# Varying an antibody Fv against urease subunit gamma

The target is urease subunit gamma: MQLTQREQEKLLIFVAAELARKRQQRGLKLNYPEAMAILTAEIMEAARDGRSVAEIMTFGTTILRREDVMDGIAEMITDVQVEATFPDGTKLVTLHDPIQE

The starting Fv, numbered sequentially along each chain: VH: QVQLQQSGPRLVRPSQTLSLTCAISGDSVTDSRSAWSWIRQSPSRGLEWLGRTYFLGGARNDYAVSVKSRITVNPDTSRNQFTLQLNSVTPEDTALYYCARARGEGQHPVHGPFDYWGQGTLVTVSS VL: QSALTQPASVSGSPGQSITISCTGTSSDDAVFIFLNWYQQHPDKAPKVLLYEVNKRPSGVSSRFSGSKSGNTASLTISGLQAEDQADYHCSSLLKNRQVVFGGGTKLTVL

Backbone model:
């Protein structure tokens, strides 16, 4: 099976996010790369599903809460920028302050 | 198949605590893809979401702003059920109460629709 | 703030198409990606009809379809049938993880 560079990047993000979710399920508070992986994967899946950039930016604040991450991580993640593939092309999605509670 | 069976008193006096139980079969209250909510319905307010519990590394709760100071929703993992406690009730809390599961195709339990509902419990708050 | 606004009632004749609207009062709070529709017959619990705007659960007729534009979601019922007479509710997740329901729409089949 031959994968494009884009498909390889998506699989790597998916694997990183799944590892982060397994750690979350064990009761661990997420570190910076783990939180970023989950947020990035959710953006990419929503884009693949054809959601608008505006909708993704809004729903992005419901993915992780402050208690899901280690102290200080919510403040470290001020912007999450993902160049995501939508059905009508590639667009930049930026989540601003996605961990608010 | 998933079924939600409600139980609890139908008459509660003002200022007392309303307590309802929702027993789950065909799923687990600890399943990290599901969230468990209480929703009530009245002629004057329609459907009103009250709160939820779900597990994601530990128990989580979200409560509606309108009842946040009076509500507790607790899972009972040993009996595979979850409960509603609403303190200091008034006649305005008279309603048909439902429990419901939220579950969708995504990873986060709160993002799904309410796909299974209990049978409903009409609770009257009156002297 | 008002939640989701629906018309109080709509009516149609068998075989016609009808549309029920659900309008949010503020785009900053509503997460319309998680906008759901529920059908409720008298004396019964609501049943999910559509989720995520336009997705149908298994067992829901293709006569039911959903769409959105801006702050308004729409439920369309084509080929209206007598058993479609029911109450219809929209709901959405908000940015603060709250859930809101519309006021409901009573559909009468003439």
């Amino acid at each position: 099976m031959q994968l494009t560079q884009r498909e390889q990047e998506k699989l790597l993000i998916f694997v990183a996010a799944e590892l982060a979710r397994k750690r979350q399920q064990r009761g661990l508070k997420l570190n910076y790369p783990e939180a970023m992986a989950i947020l990035t994967a959710e953006i990419m899946e929503a884009a693949r599903d054809g959601r608008s950039v505006a909708e993704i930016m809004t729903f992005g604040t419901t993915i992780l809460r402050r208690e899901d991450v280690m102290d200080g991580i919510a403040e470290m993640i001020t912007d999450v920028q993902v160049e995501a593939t939508f059905p009508d092309g590639t667009k930049l999605v930026t989540l601003h302050d996605p961990i608010q509670e | 198949q998933v079924q939600l069976q409600q139980s609890g008193p139908r008459l509660v006096r003002p200022s007392q605590t309303l307590s309802l139980t929702c027993a789950i079969s065909g799923d687990s209250v600890t399943d990290s893809r599901s969230a468990w909510s209480w929703i009530r319905q009245s002629p004057s307010r329609g459907l009103e979401w009250l709160g939820r519990t779900y597990f994601l590394g530990g128990a989580r709760n979200d409560y509606a702003v309108s009842v946040k100071s009076r509500i507790t929703v607790n899972p009972d993992t040993s009996r595979n059920q979850f409960t509603l406690q609403l303190n200091s009730v008034t006649p305005e809390d008279t309603a048909l109460y439902y429990c419901a599961r939220a579950r969708g195709e995504g990873q986060h339990p709160v993002h799904g629709p309410f796909d299974y509902w209990g049978q409903g419990t009409l609770v009257t708050v009156s002297s | 703030q008002s939640a989701l606004t629906q018309p109080a009632s709509v009516s149609g004749s068998p075989g016609q198409s009808i549309t029920i609207s659900c309008t949010g009062t503020s785009s900053d709070d509503a997460v319309f990606i998680f906008l759901n529709w529920y059908q409720q017959h008298p004396d019964k619990a609501p049943k999910v009809l559509l989720y995520e705007v336009n997705k149908r659960p298994s067992g829901v007729s293709s006569r039911f379809s959903g769409s959105k534009s801006g702050n308004t979601a729409s439920l369309t019922i084509s080929g209206l049938q007598a058993e479609d007479q029911a109450d219809y509710h929209c709901s959405s997740l908000l940015k603060n993880r709250q859930v809101v329901f519309g006021g409901g729409t009573k559909l009468t089949v003439l």

Nothing here was measured in the lab, so every structure and binding outcome is a computational prediction.

## 1. Heavy G57L

This mutant is predicted to bind far more weakly than the starting design, which remains the parent sequence. Heavy Gly57, in CDR-H2, grazes the target's Gln24, Gln25 and Gly27. With leucine there, the antibody cannot be placed reliably on the target. Glycine may suit this spot because it needs little room or allows an unusual backbone turn.

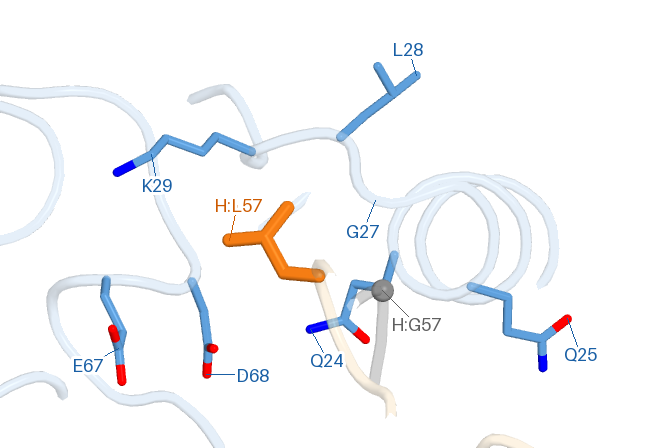
Heavy G57L near target Gln24, Gln25 and Gly27, with the old residue gray, the new one orange and the target's residues blue. In every panel, a dashed line is a polar contact in that particular model; the description keeps to bonds found in a majority of the models.

## 2. Light L93K/L94I

Predicted affinity is much lower after these two CDR-L3 swaps. In the parent sequence, light Leu93 rests against target Thr62, while light Leu94 only brushes it. The mutant's binding geometry is uncertain. Putting a charge at a nonpolar contact could be costly, but the two swaps cannot be judged separately.

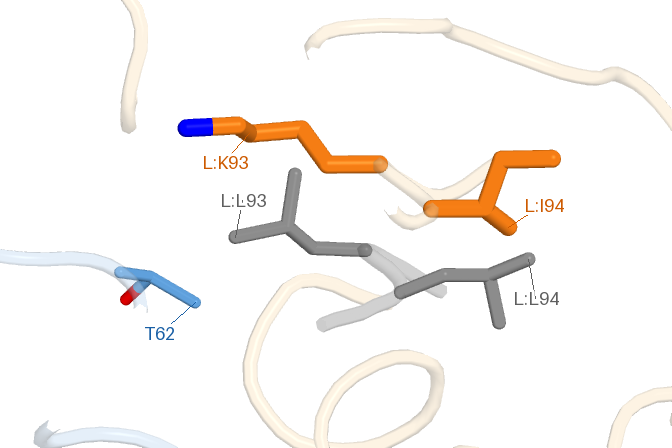
Light L93K/L94I beside target Thr62.

## 3. Light N96S/R97K

This pair, also in CDR-L3, scores far below the parent sequence. Light Asn96 has no lasting target contact, and light Arg97 lies against target Arg65 despite their shared positive charge. The mutant yields no dependable complex, so the contacts leave the large drop unexplained.

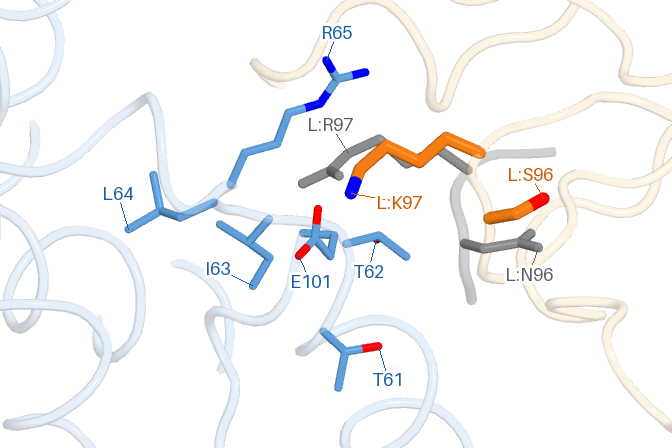
Light N96S/R97K with target Thr61 through Arg65 and Glu101.

## 4. Light F34L

The mutant is predicted to bind more tightly and becomes the parent sequence. At this CDR-L1 position, both phenylalanine and leucine press against target Phe59. Leucine keeps the contact hydrophobic and may fit more easily beside the ring. That is only an inference, since the one other contact change is a loss: heavy His108 no longer touches target Ile63 or hydrogen-bonds to its backbone.

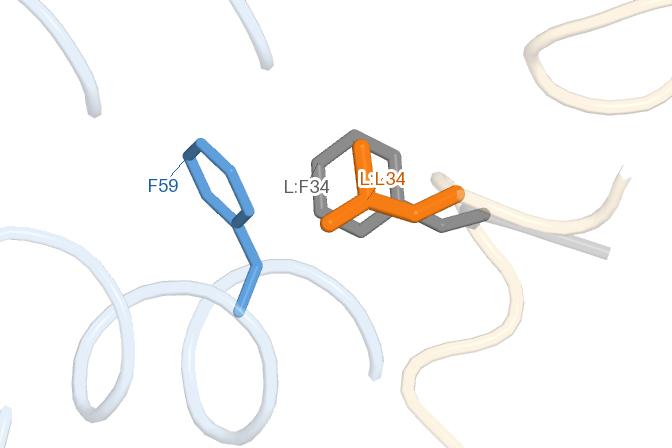
Light F34L next to target Phe59.

## 5. Heavy G106L / light R97W

Predicted affinity is far higher, and both swaps are carried forward. In the parent sequence, light Arg97 hydrogen-bonds to the backbone of target Thr62 and Leu64, but sits close to the positive Arg65. Tryptophan gives up those bonds and spreads across target Thr62, Ile63, Arg65 and Glu101.

In CDR-H3, heavy Leu106 just reaches target Phe59, where glycine had no steady contact, and heavy His111 loses a hydrogen bond to target Thr62. Heavy Arg60 also no longer sits close to target Arg65. Broader packing and less charge repulsion are plausible reasons for the gain, though neither swap can take the credit alone.

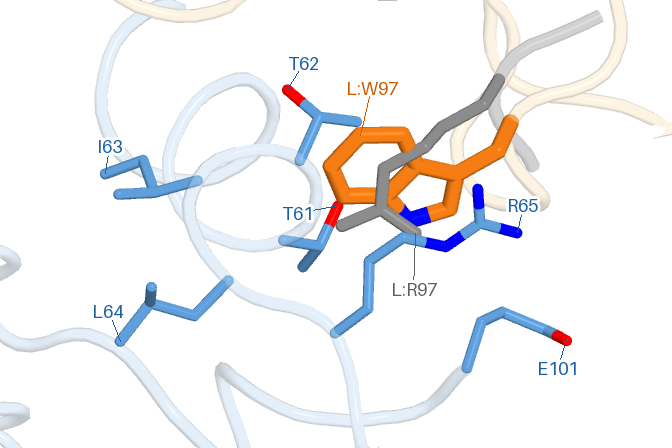
Light R97W among target Thr62, Ile63, Arg65 and Glu101.

## 6. Heavy L56S

Serine here scores far below the parent sequence. Heavy Leu56, in CDR-H2, leans on target Gln24, whereas the short, polar serine makes only glancing contact with Gln24 and Asp68. Even a polar residue like glutamine offers a carbon stem to pack against, and serine is probably too small to cover it.

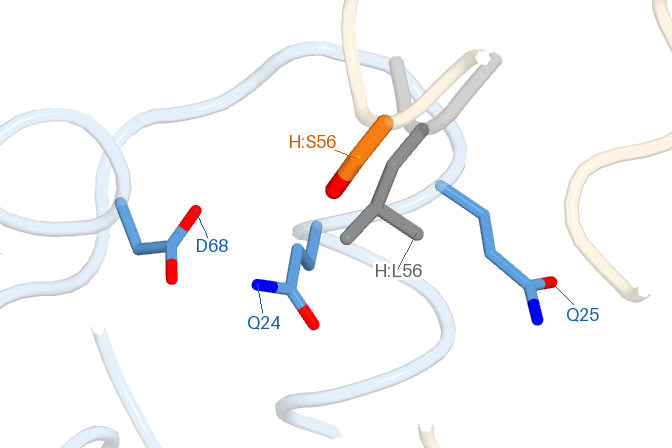
Heavy L56S with target Gln24, Gln25 and Asp68.

## 7. Light W97E

This mutant is predicted to bind much more weakly. Light Trp97 covers target Thr62, Ile63, Arg65 and Glu101, and with glutamate the prediction settles on no clear arrangement. A negative charge might look like a natural partner for Arg65, but it apparently cannot stand in for the broad ring.

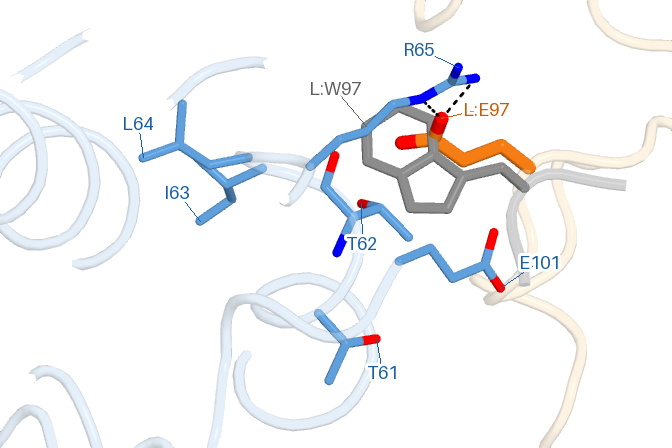
Light W97E alongside target Thr62, Ile63, Arg65 and Glu101.

## 8. Heavy G58K

The swap scores above the parent sequence and is kept. Heavy Gly58, in CDR-H2, has no consistent target contact, while lysine reaches just far enough to brush target Glu67. Attraction between opposite charges could explain the gain, although no salt bridge appears in this model.

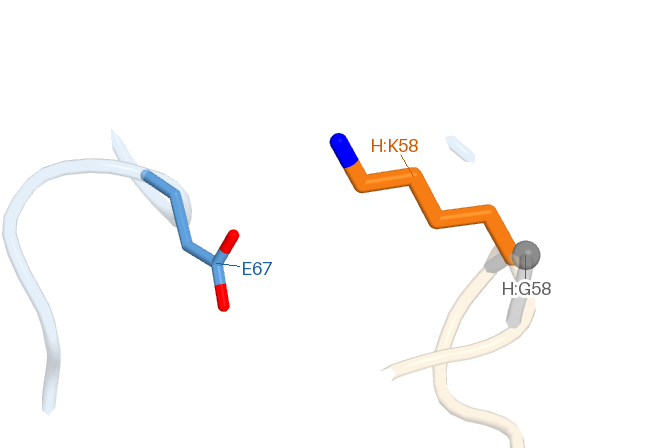
Heavy G58K near target Glu67.

## 9. Light I33H

Predicted affinity is lower, so isoleucine stays. Both side chains at this CDR-L1 position meet target Arg51, Glu55 and Phe59. Elsewhere, light Lys95 and Trp97 gain hydrogen bonds with target Thr61, and light Glu52 loses its backbone hydrogen bond to target Arg51. These mixed changes give no clear cause, but the more polar histidine may be a poorer neighbor for Phe59.

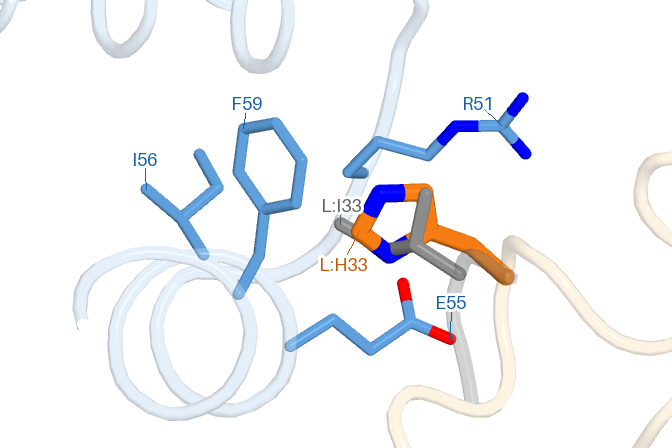
Light I33H with target Arg51, Glu55, Ile56 and Phe59.

## 10. Heavy Q107V

With valine at this CDR-H3 position, the antibody is predicted to bind more weakly. Glutamine and valine both sit against target Arg21, and the mutant even adds a hydrogen bond from heavy Tyr54 to target Arg65. The contacts do not account for the drop, though a longer, polar side chain may better suit the charged surroundings.

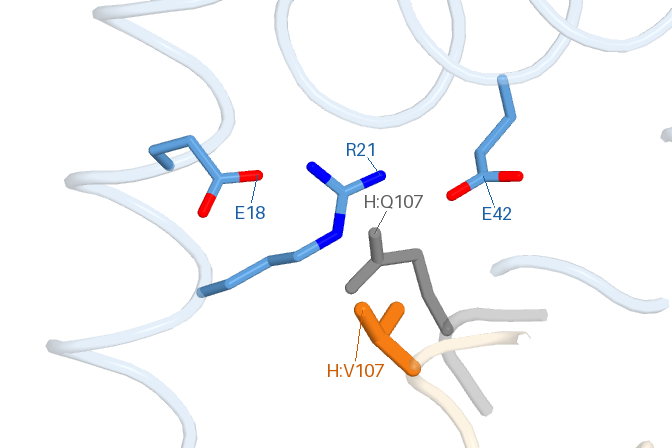
Heavy Q107V near target Glu18, Arg21 and Glu42.

## 11. Heavy L56R

This mutant scores below the parent sequence. Arginine keeps leucine's contact with target Gln24 and adds a hydrogen bond to it. Heavy Ser32 and His111 gain hydrogen bonds to target Gln25 and Thr62 respectively, while light Glu52 loses its backbone bond to target Arg51.

Extra hydrogen bonds need not pay off, since polar groups must shed water to form them. Together with the larger loss for serine, this suggests that heavy position 56 needs some bulk, preferably nonpolar.

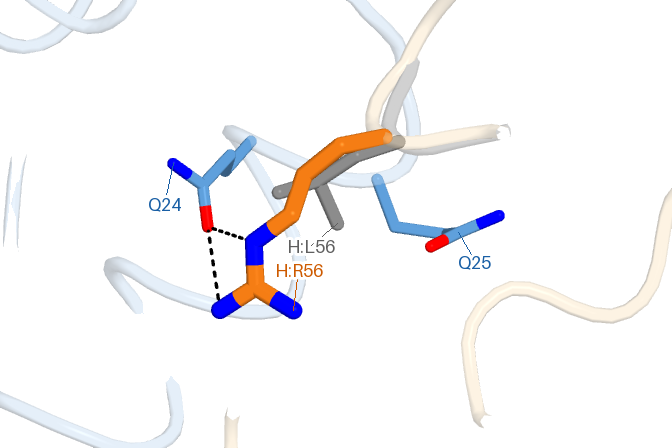
Heavy L56R beside target Gln24 and Gln25.

## 12. Light I33W

Predicted affinity is about unchanged, and the parent sequence keeps isoleucine. Tryptophan retains the contacts with target Arg51 and Phe59 and trades Glu55 for Ala46. Light Trp97 also gains a hydrogen bond to the backbone of target Thr61. Given the histidine result, this site seems to care more about hydrophobic character than size.

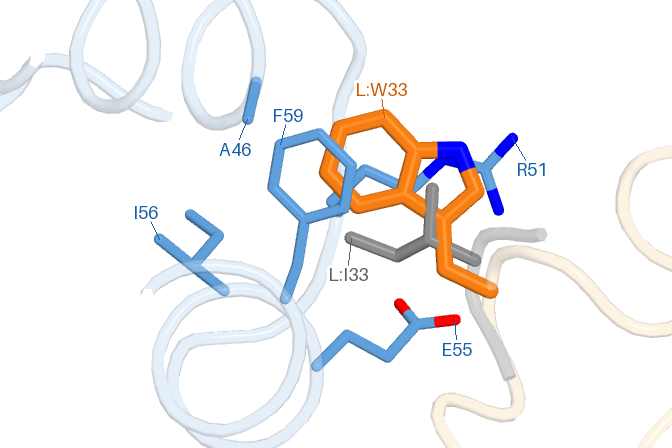
Light I33W among target Ala46, Arg51, Glu55 and Phe59.

## 13. Heavy G57Y

The tyrosine mutant is predicted to bind far more weakly. Where glycine skims target Gln24 through Gly27, tyrosine makes fuller contact with Gln24 and Gln25, and heavy Lys58 forms a salt bridge with target Glu67. However, heavy Leu56 comes away from target Gln24, and light Glu52 loses its backbone hydrogen bond to target Arg51. As with leucine at position 57, a bulky side chain may disturb how the loop sits.

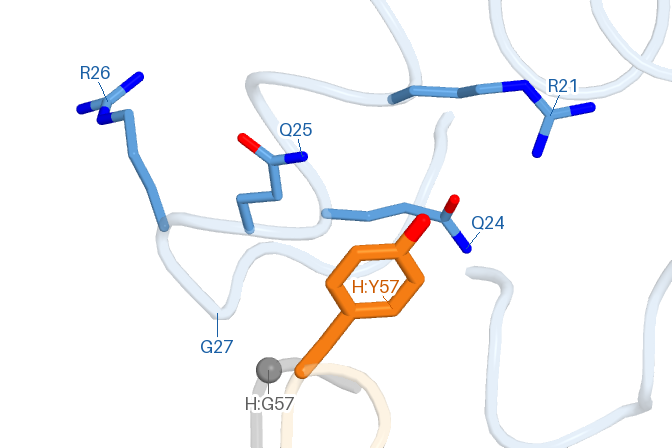
Heavy G57Y with target Arg21 and Gln24 through Gly27.

## 14. Heavy H111Y / light W97R

The double swap scores far below the parent sequence. Beforehand, heavy His111 touches target Phe59 and hydrogen-bonds to the Thr62 backbone, while light Trp97 lies over target Thr62, Ile63 and Arg65. The mutant's modelled complex is too uncertain to read. Restoring a positive charge near Arg65 could hurt, as could the larger tyrosine, but their effects cannot be separated.

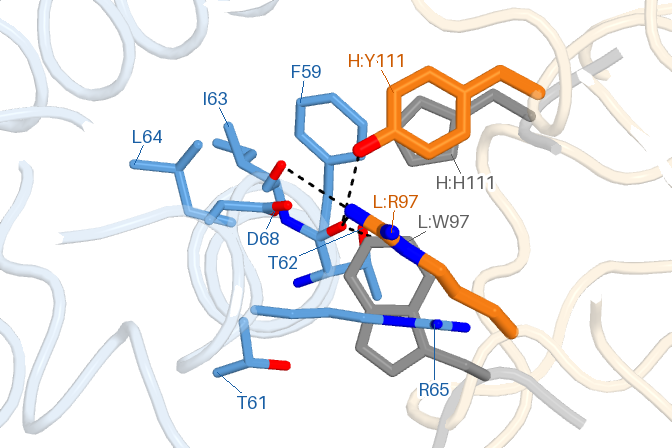
Heavy H111Y and light W97R near target Phe59, Thr62, Ile63 and Arg65.

## 15. Light V31H

Predicted affinity is lower with histidine at this CDR-L1 position. Light Val31 nestles against target Phe59. Histidine instead contacts target Thr58 and Thr62, hydrogen-bonding to Thr62 and the Thr58 backbone, while light Lys95 loses touch with Thr58. The new polar bonds apparently do not repay the lost packing.

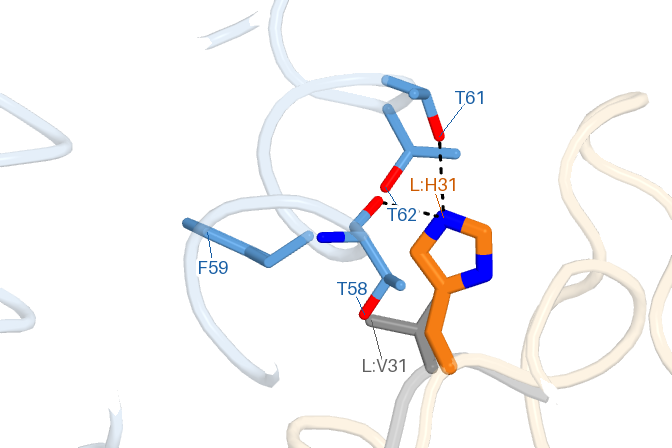
Light V31H with target Thr58, Phe59, Thr61 and Thr62.

## The resulting design

The best design carries heavy G58K/G106L and light F34L/R97W, and it is predicted to bind far more tightly than the starting Fv.

Its sequence is: VH: QVQLQQSGPRLVRPSQTLSLTCAISGDSVTDSRSAWSWIRQSPSRGLEWLGRTYFLGKARNDYAVSVKSRITVNPDTSRNQFTLQLNSVTPEDTALYYCARARGELQHPVHGPFDYWGQGTLVTVSS VL: QSALTQPASVSGSPGQSITISCTGTSSDDAVFILLNWYQQHPDKAPKVLLYEVNKRPSGVSSRFSGSKSGNTASLTISGLQAEDQADYHCSSLLKNWQVVFGGGTKLTVL

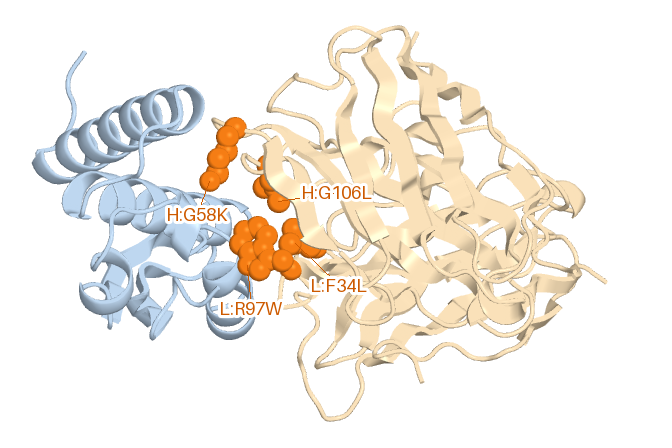
The whole final complex, with the target pale blue, the binder pale orange and the side chains that differ from the start as orange spheres.

## What this target wants from a binder

The predictions favor mostly nonpolar cover for target Phe59: valine at light 31, isoleucine or tryptophan at light 33, and leucine over phenylalanine at light 34, with heavy His111 alongside. Over target Thr62, Ile63 and Arg65, the best designs place the broad, uncharged light Trp97, with light Leu93 also on Thr62. The gain that came with Trp97 cannot be separated from heavy Leu106.

Around target Gln24 and Glu67, the predictions favor leucine at heavy 56, glycine at 57 and lysine at 58. Against target Arg21, they prefer glutamine to valine at heavy 107. Modelled salt bridges complete the interface, though no mutant tests them: heavy Arg60 with target Glu67 and Asp68, heavy Asp62 with target Arg65, light Glu52 with target Arg51, and light Lys68 with target Glu55.

The predictions argue against bulk at heavy 57, serine or arginine at heavy 56, histidine at light 31 or 33, and replacing light Trp97 with a charged residue. Across these mutants, keeping a well-fitted nonpolar contact tends to score above trading it for extra hydrogen bonds.